The starting design was a nanobody of 113 residues directed at a hexosaminidase, and it sat in no well-defined position on that target. All structures here were computed, and every gain or loss in binding was a prediction rather than a measurement.

Target sequence, possibly a single domain of the enzyme: MINTVPQIVPQPKSVNFMGRWFSFDGFSNMPCFLVRTFSIPKGSWTIEKVEKQGCGISIEEGKVKIWGNSNIAYATIIQLLMQKKDALPEIVIEESFRFSFRGYHLDIARGGVPTVSTFKDILNWLFLLKYNYFAIYLEDLFP

Starting nanobody: DVQLVESGGGLVQPGGSLRLSCAASESIFSIDFLAWYRQGPGEQRELVAVINSRGIALYADSVKGRFTISRDNAKNMVYLLMSNLRPEDTAVYYCNRFLWNPWGQGTQVTVSS

Predicted complex (target, then binder):
């Protein structure tokens, strides 16, 4: 139990889980777009950007510190909340971003054209999975 | 608490195909994200494919074009169709809700000549 580590995708460079989970009632200062997109409750927890080498997050009771790429840090926070919606772990995560280009290819040839709602879903997933590009692929339209 | 049980693994030659199945103990209709992961010998578990409730899928670059994830909400099944298999696809394959614990037993896929 105490050594069970929360899942993070892709695998971070390091994860230091302290073995406990704090009750989570929501963030007071998470960007409104993320709150709306991922249905994050409003509450007493705060997010603080700090100056530190690399990219990562640190969680203590009532506060999440983030550094480096904020989008990656927010994606990690949201992944943790998808595992337990009313708790956050005491944890330090250092991300590993040697991926130059991670992307998704959507085939929009005949029968594959997505709605606006579907595009929004795909973009939210790419954010959550920490992808850094999105390309629309028209393969085989003209054999 | 949905239980997910993997099956369909086996020994296959390079270039071969397998279809993995994942049976859920109850309805998966409301589950937003279902995924296949794999863990090779001495390696960390990695995401292979994920599919949402509307049937839209994302794939790891290493399997894109060769693997297809699907879900059948009426039968409470998730599938992974693997084609053109390579020795590096050898792993224990796990089906789970995306980012969920605990893990099932998995199903072994071995690709060797």
């Amino acid at each position: 139990m105490i050594n069970t580590v929360p899942q993070i995708v892709p695998q971070p460079k390091s994860v230091n889980f302290m073995g406990r989970w704090f009750s989570f009632d929501g963030f007071s200062n998470m960007p409104c777009f993320l709150v709306r997109t991922f249905s994050i409750p409003k509450g007493s927890w705060t997010i603080e950007k700090v100056e530190k080498q690399g990219c990562g997050i640190s969680i203590e009771e009532g506060k999440v510190k983030i550094w480096g790429n904020s989008n990656i840090a927010y994606a990690t926070i949201i992944q943790l909340l998808m595992q337990k919606k009313d708790a956050l772990p005491e944890i330090v995560i250092e991300e590993s971003f040697r991926f130059s280009f991670r992307g998704y290819h959507l085939d929009i040839a005949r029968g594959g054209v997505p709605t606006v709602s579907t595009f929004k879903d795909i973009l939210n997933w790419l954010f959550l999975l920490k992808y850094n590009y999105f390309a629309i692929y028209l393969e085989d339209l003209f054999p | 608490d949905v239980q997910l049980v993997e099956s369909g693994g086996g020994l296959v030659q390079p270039g071969g195909s397998l279809r993995l199945s994942c049976a859920a103990s109850e309805s998966i209709f409301s589950i937003d994200f279902l995924a296949w992961y794999r863990q090779g010998p001495g390696e960390q578990r990695e995401l292979v494919a994920v599919i949402n409730s509307r049937g839209i899928a994302l794939y790891a670059d290493s399997v894109k074009g060769r693997f297809t994830i699907s879900r059948d909400n009426a039968k409470n099944m998730v599938y992974l169709l693997m084609s053109n298999l390579r020795p590096e696809d050898t792993a224990v394959y796990y089906c789970n809700r995306f980012l969920w614990n605990p893990w099932g037993q998995g199903t072994q896929v071995t690709v060797s000549s």

Residues were numbered sequentially along each chain, without an antibody numbering scheme. Every mutation was made in the nanobody, and each candidate was built on and compared with the incumbent, the best design up to that point.

The first candidate carried Y59M, in CDR2, and its predicted affinity was much higher. The nanobody now took up a defined pose, although M59 itself only grazed the target's Y131. A flexible methionine may have fitted the edge of the interface more easily than a rigid tyrosine ring, but so faint a contact did not explain the gain. This candidate became the incumbent.

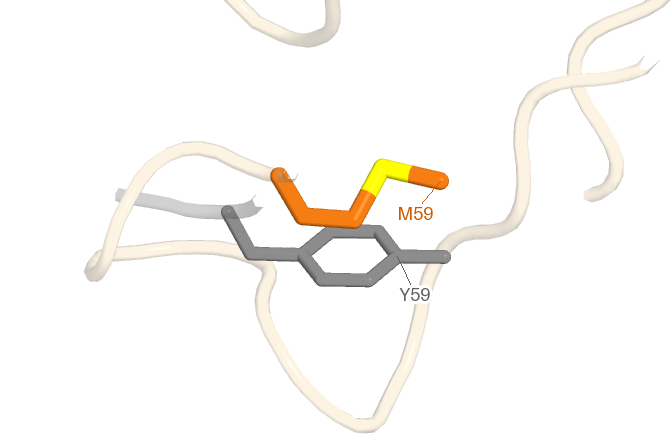
Y59M, with the old side chain in gray and the new one in orange; target residues are blue in these close-ups, though none lies near enough to be drawn here. Only one of the repeated predictions is pictured each time, with dashes for its possible hydrogen bonds; the text follows the consensus of the predictions, so the two can differ.

With F33L in CDR1 and L99K in CDR3, predicted binding was greatly reduced. F33 had rested against the target's M82 and W125, while L99 had lain among its Q7, V9, Q79, M82 and Q83. The candidate had no reliable pose. Burying a charged lysine in that uncharged site would probably be costly, but the two mutations could not be judged separately.

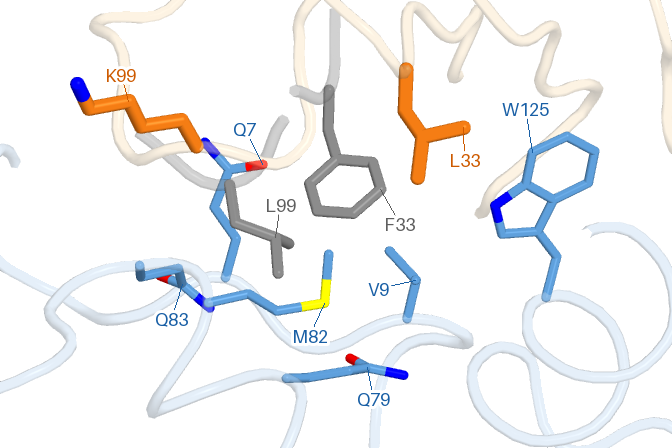
F33L and L99K, with target residues Q7, V9, Q79, M82, Q83 and W125.

The CDR3 pair F98Y and N101K was strongly disfavored by the calculation. F98 had occupied a hydrophobic patch formed by the target's V9, M82, W125 and L129, whereas N101 had merely brushed its T4, V5 and Q7. Together the mutations left the pose uncertain. Tyrosine may have brought a hydroxyl into surroundings that offered it no partner, although the new charge at 101 could also have contributed.

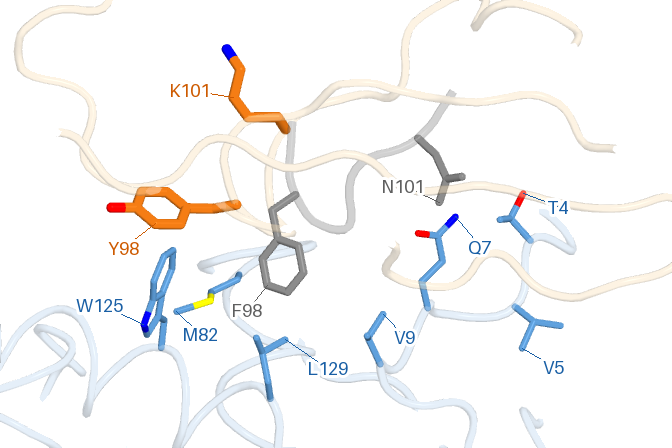
F98Y and N101K, with target residues T4, V5, Q7, V9, M82, W125 and L129.

Combining F33L with N101E gave a far lower predicted affinity, and again no settled pose. Leucine replaced the ring that had met the target's M82 and W125, and glutamate put a negative charge near its N-terminal loop. Both charges had now fared badly at 101, but each had come with another mutation, so the cause remained open.

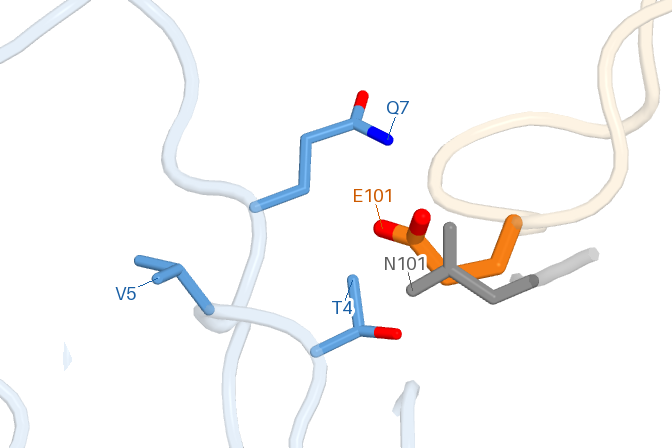
N101E, with target residues T4, V5 and Q7.

R54S, a single mutation in CDR2, sharply reduced predicted binding. The arginine had formed a salt bridge with the target's D121 and a hydrogen bond to S117 on the same helix. With serine, which is short and uncharged, the nanobody could no longer be placed with confidence. The charge pair with D121 therefore appeared to be an anchor.

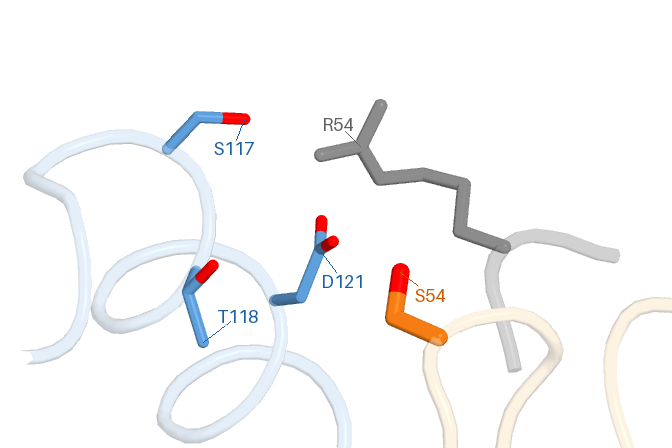
R54S, with target residues S117, T118 and D121.

For I56A in CDR2 together with L99I, predicted affinity was much lower. I56 had pressed against the target's T118 and D121 and made a backbone hydrogen bond to W125, but alanine only skimmed T118 and W125. Isoleucine at 99 kept the target's Q79, M82 and Q83 while losing Q7 and V9. Elsewhere, the nanobody's L58 parted from Y131 and its F98 from V9. A smaller side chain in one loop and a differently branched one in the other seemed to have loosened the fit.

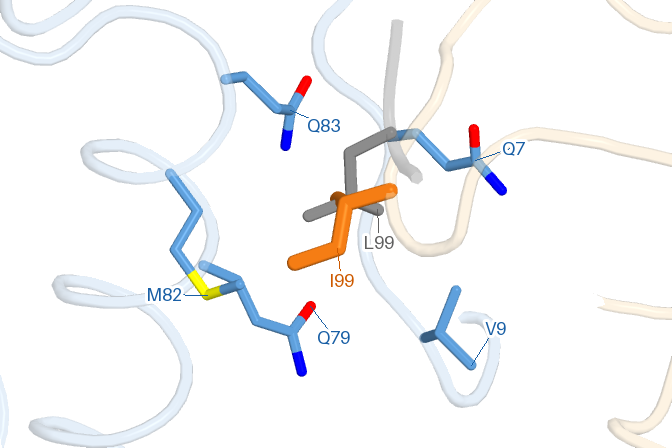
L99I, with target residues Q7, V9, Q79, M82 and Q83.

The calculation heavily disfavored N52W, made alone in CDR2. N52 had hydrogen-bonded to the target's D121 while lying against W125, a double role well suited to a small amide. No dependable pose was found with tryptophan, which was probably too bulky for the space and could not reproduce the bond.

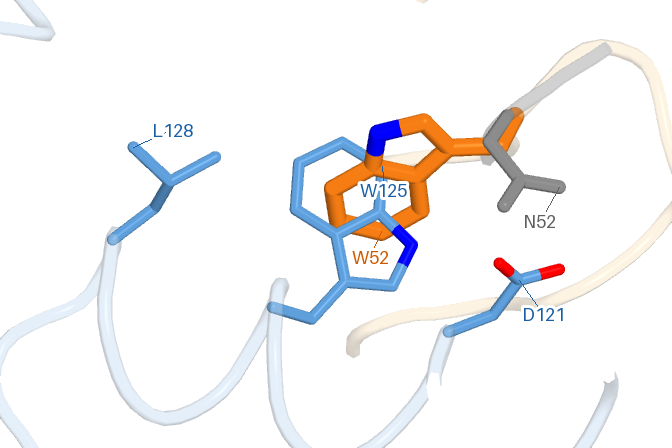
N52W, with the variant laid onto the earlier design's pose, beside target residues D121, W125 and L128.

Next came I56V and L58V, both in CDR2, and predicted binding was improved. V56 kept the packing on the target's T118 and D121 and the backbone bond to W125, and also reached I122. V58 retained the target's Y104, W125 and L126, exchanging Y131 for L129. The nanobody's R54 gave up its bond to S117 but kept the salt bridge. Slightly smaller hydrophobic side chains may have let CDR2 nestle better along the helix, though neither mutation could be credited alone. Both were carried forward in the new incumbent.

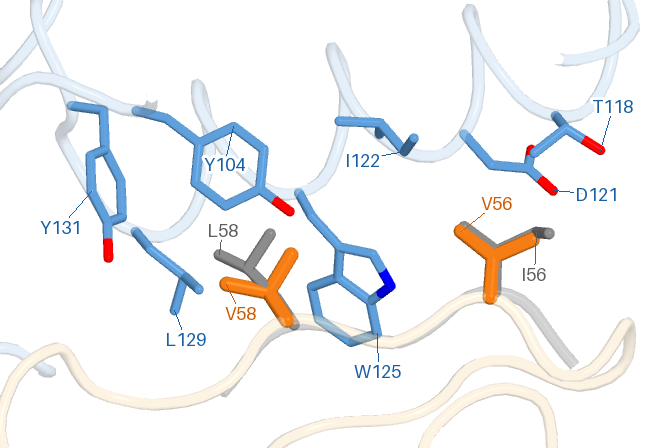
I56V and L58V, with target residues Y104, T118, D121, I122, W125, L129 and Y131.

Predicted affinity was far lower after L99H and N101L were introduced. In this incumbent, the backbone of L99 hydrogen-bonded to the target's Q7 while its side chain filled the site between V9 and M82, and N101 also bonded to Q7. The candidate lacked a defined pose. A flat, polar histidine was plausibly a poor substitute for leucine, and leucine at 101 had no side-chain group for hydrogen bonding.

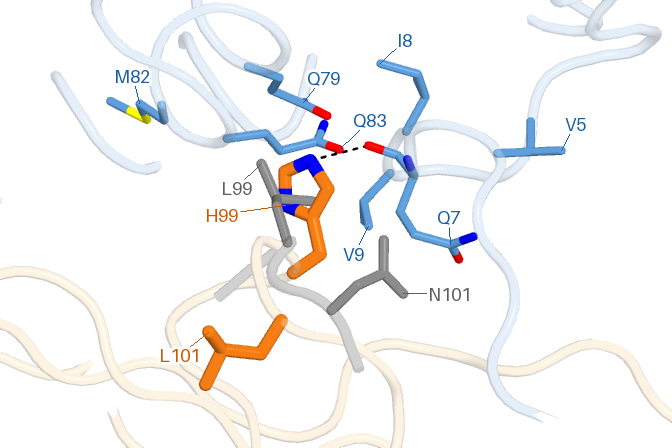
L99H and N101L, with target residues V5, Q7, I8, V9, Q79, M82 and Q83.

V50N in CDR2, paired with P102S in CDR3, reduced predicted binding by a wide margin. Asparagine lay against the target's W125 as valine had, and neither residue at 102 made steady contact, but the nanobody's W103 lost its packing on Q7. A polar amide may have suited the indole less well, or removing proline may have slackened CDR3; the contacts could not distinguish these explanations.

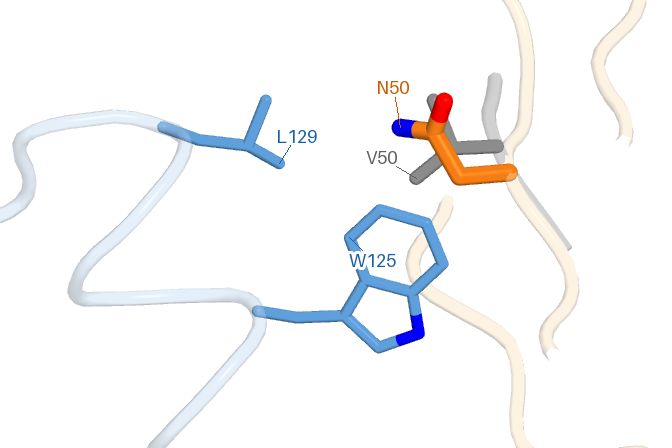
V50N, with target residues W125 and L129.

A candidate bearing F33L and N52K was strongly disfavored by the calculation. L33 stayed on the target's W125 but lost M82. K52 also stayed on W125, yet dropped the hydrogen bond to D121 despite its complementary charge. The nanobody's R54 lost its salt bridge as well, and V56 came away from T118 and D121. As with tryptophan, a larger residue at 52 may have disturbed the arrangement around the aspartate.

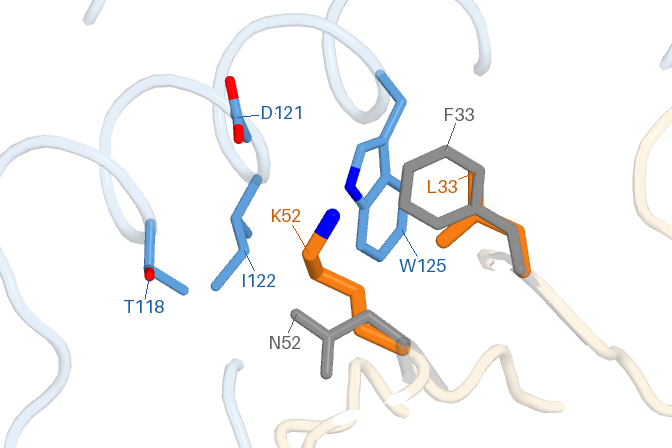
F33L and N52K, with the old binder laid onto the new pose, beside target residues T118, D121, I122 and W125.

When F98V was joined by N101S, predicted affinity was much lower and the pose became indeterminate. Valine was probably too small to span the target's V9, M82, W125 and L129 as the phenyl ring had done. Serine may also have fallen short of Q7, the hydrogen-bond partner of N101.

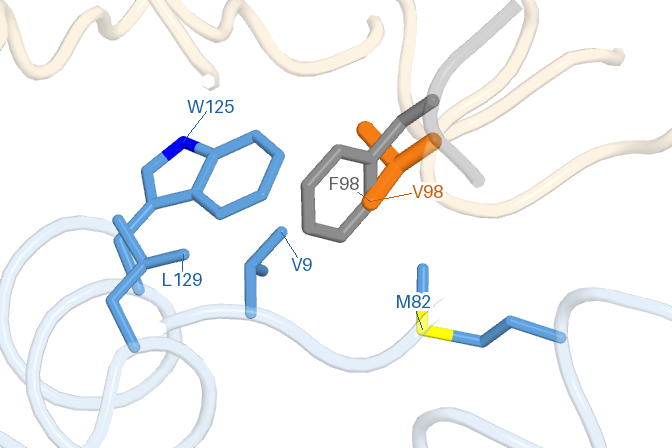
F98V, with target residues V9, M82, W125 and L129.

F33A in CDR1 and W100R in CDR3 together gave a higher predicted affinity. Alanine kept contact with the target's W125 and relinquished M82. Arginine preserved the backbone hydrogen bond from position 100 to Q7 and added a bond to the backbone of M82. The aromatic ring at 33 was thus dispensable in this setting, and its loss could not simply be blamed for the earlier results with F33L. Which mutation supplied the gain was unresolved, and both passed into the new incumbent.

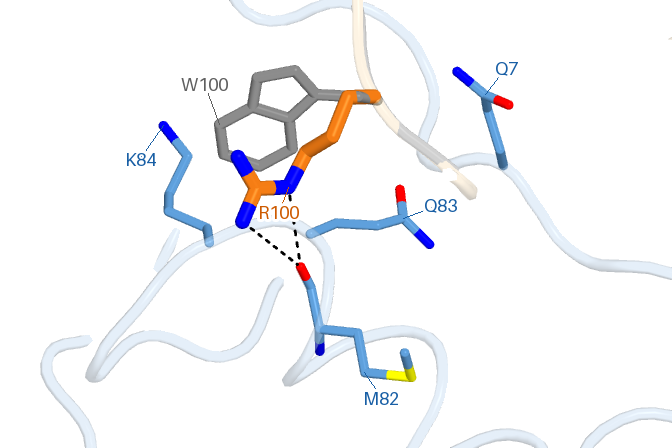
W100R, with target residues Q7, M82, Q83 and K84.

Predicted binding was severely reduced by R54D with L99F, which left no credible pose. Aspartate turned the salt bridge with the target's D121 into a likely repulsion, consistent with the result for serine. Phenylalanine may additionally have crowded the site that L99 had filled among the target's V9, Q79 and M82.

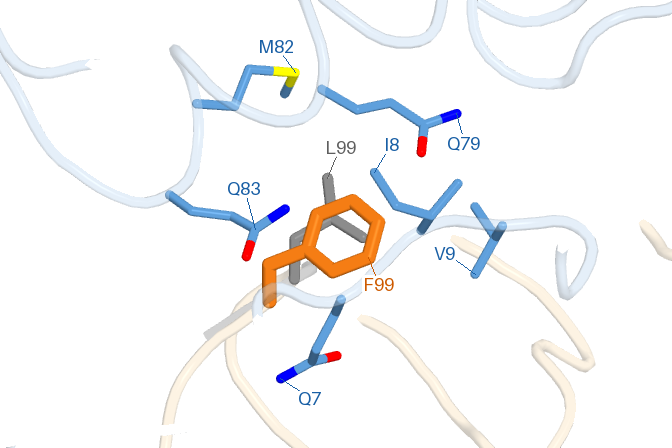
L99F, with the variant laid onto the earlier design's pose, beside target residues Q7, I8, V9, Q79, M82 and Q83.

R100I left predicted binding essentially unchanged. The backbone bond to the target's Q7 survived, while packing against Q83 replaced the bond to the M82 backbone. Either these interactions were of similar worth or the side chain mattered little here. The incumbent kept its arginine.

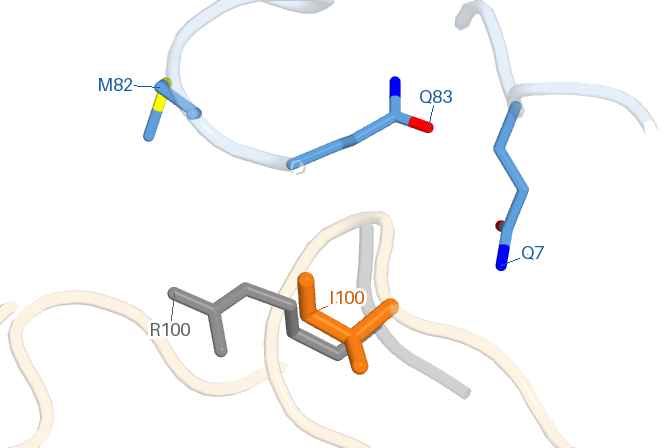
R100I, with target residues Q7, M82 and Q83.

The CDR2 mutations I51F and A57R yielded a far lower predicted affinity. Position 51 only grazed the target's W125, before and after. A57 had scarcely met the target's Y104, whereas R57 engaged D107 through a salt bridge, packing and a bond between backbones; the nanobody's Q44 also gained a hydrogen bond to Q11. However, V56 lost T118, D121 and its backbone bond to W125, packing on that tryptophan instead. The new contacts seemed not to repay the disturbed fit along the helix.

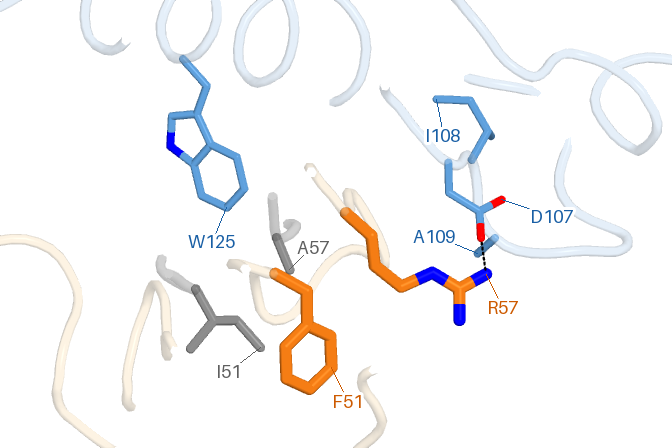
I51F and A57R, with target residues D107, I108, A109 and W125.

V50Q with V56M, again in CDR2, was heavily disfavored by the calculation, and no stable placement emerged. V50 had lain on the target's W125, and V56 against its T118, D121 and I122. Glutamine, like asparagine before it, brought polarity to a hydrophobic contact, while the longer methionine may have fitted poorly where branched side chains had served.

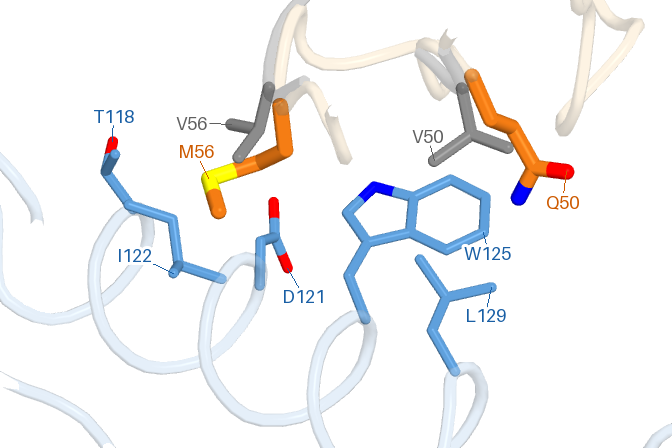
V50Q and V56M, with the variant laid onto the earlier design's pose, beside target residues T118, D121, I122, W125 and L129.

The best design overall carried F33A, I56V, L58V, Y59M and W100R. Its predicted affinity was much higher than that of the starting nanobody, and its interface was modelled with confidence.

Final nanobody: DVQLVESGGGLVQPGGSLRLSCAASESIFSIDALAWYRQGPGEQRELVAVINSRGVAVMADSVKGRFTISRDNAKNMVYLLMSNLRPEDTAVYYCNRFLRNPWGQGTQVTVSS

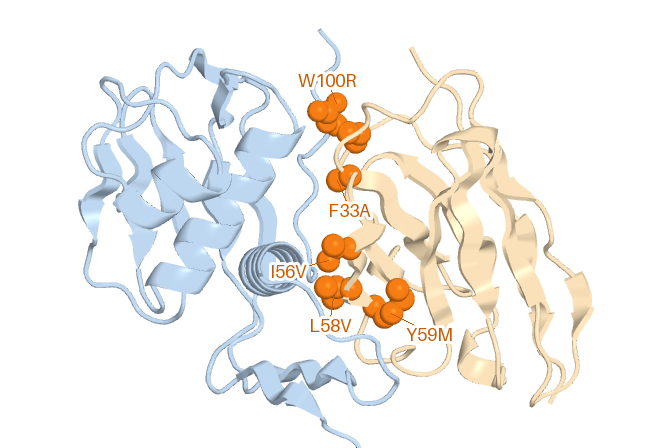
The whole final complex, with the target in pale blue, the nanobody in pale orange and the side chains that differ from the start as orange spheres.

The predictions favored a binder that surrounded the target's W125 with hydrophobic or compact side chains: alanine at 33, valine at 50, 56 and 58, and phenylalanine at 98. The target's D121 was best met by a small hydrogen-bonding asparagine at 52 and a positively charged arginine at 54, the positions where single mutations gave the clearest warnings. Leucine at 99 suited the site between the target's N-terminal loop and the helix bearing M82, while position 100 bonded to Q7 through its backbone and accepted arginine or isoleucine. Methionine was preferred to tyrosine at 59. Around this core, the nanobody's Q44, L47, D61, K64 and W103 met the target's Q11, V9, Y131, Y104 and Q7, respectively.

The calculations argued against bulk at 52 and against removing the positive charge at 54. More tentatively, since the evidence came from paired mutations, they discouraged polar residues at 50, alanine or methionine at 56, replacement of F98, L99 or N101, and new peripheral contacts gained at the expense of the fit along the helix bearing D121 and W125.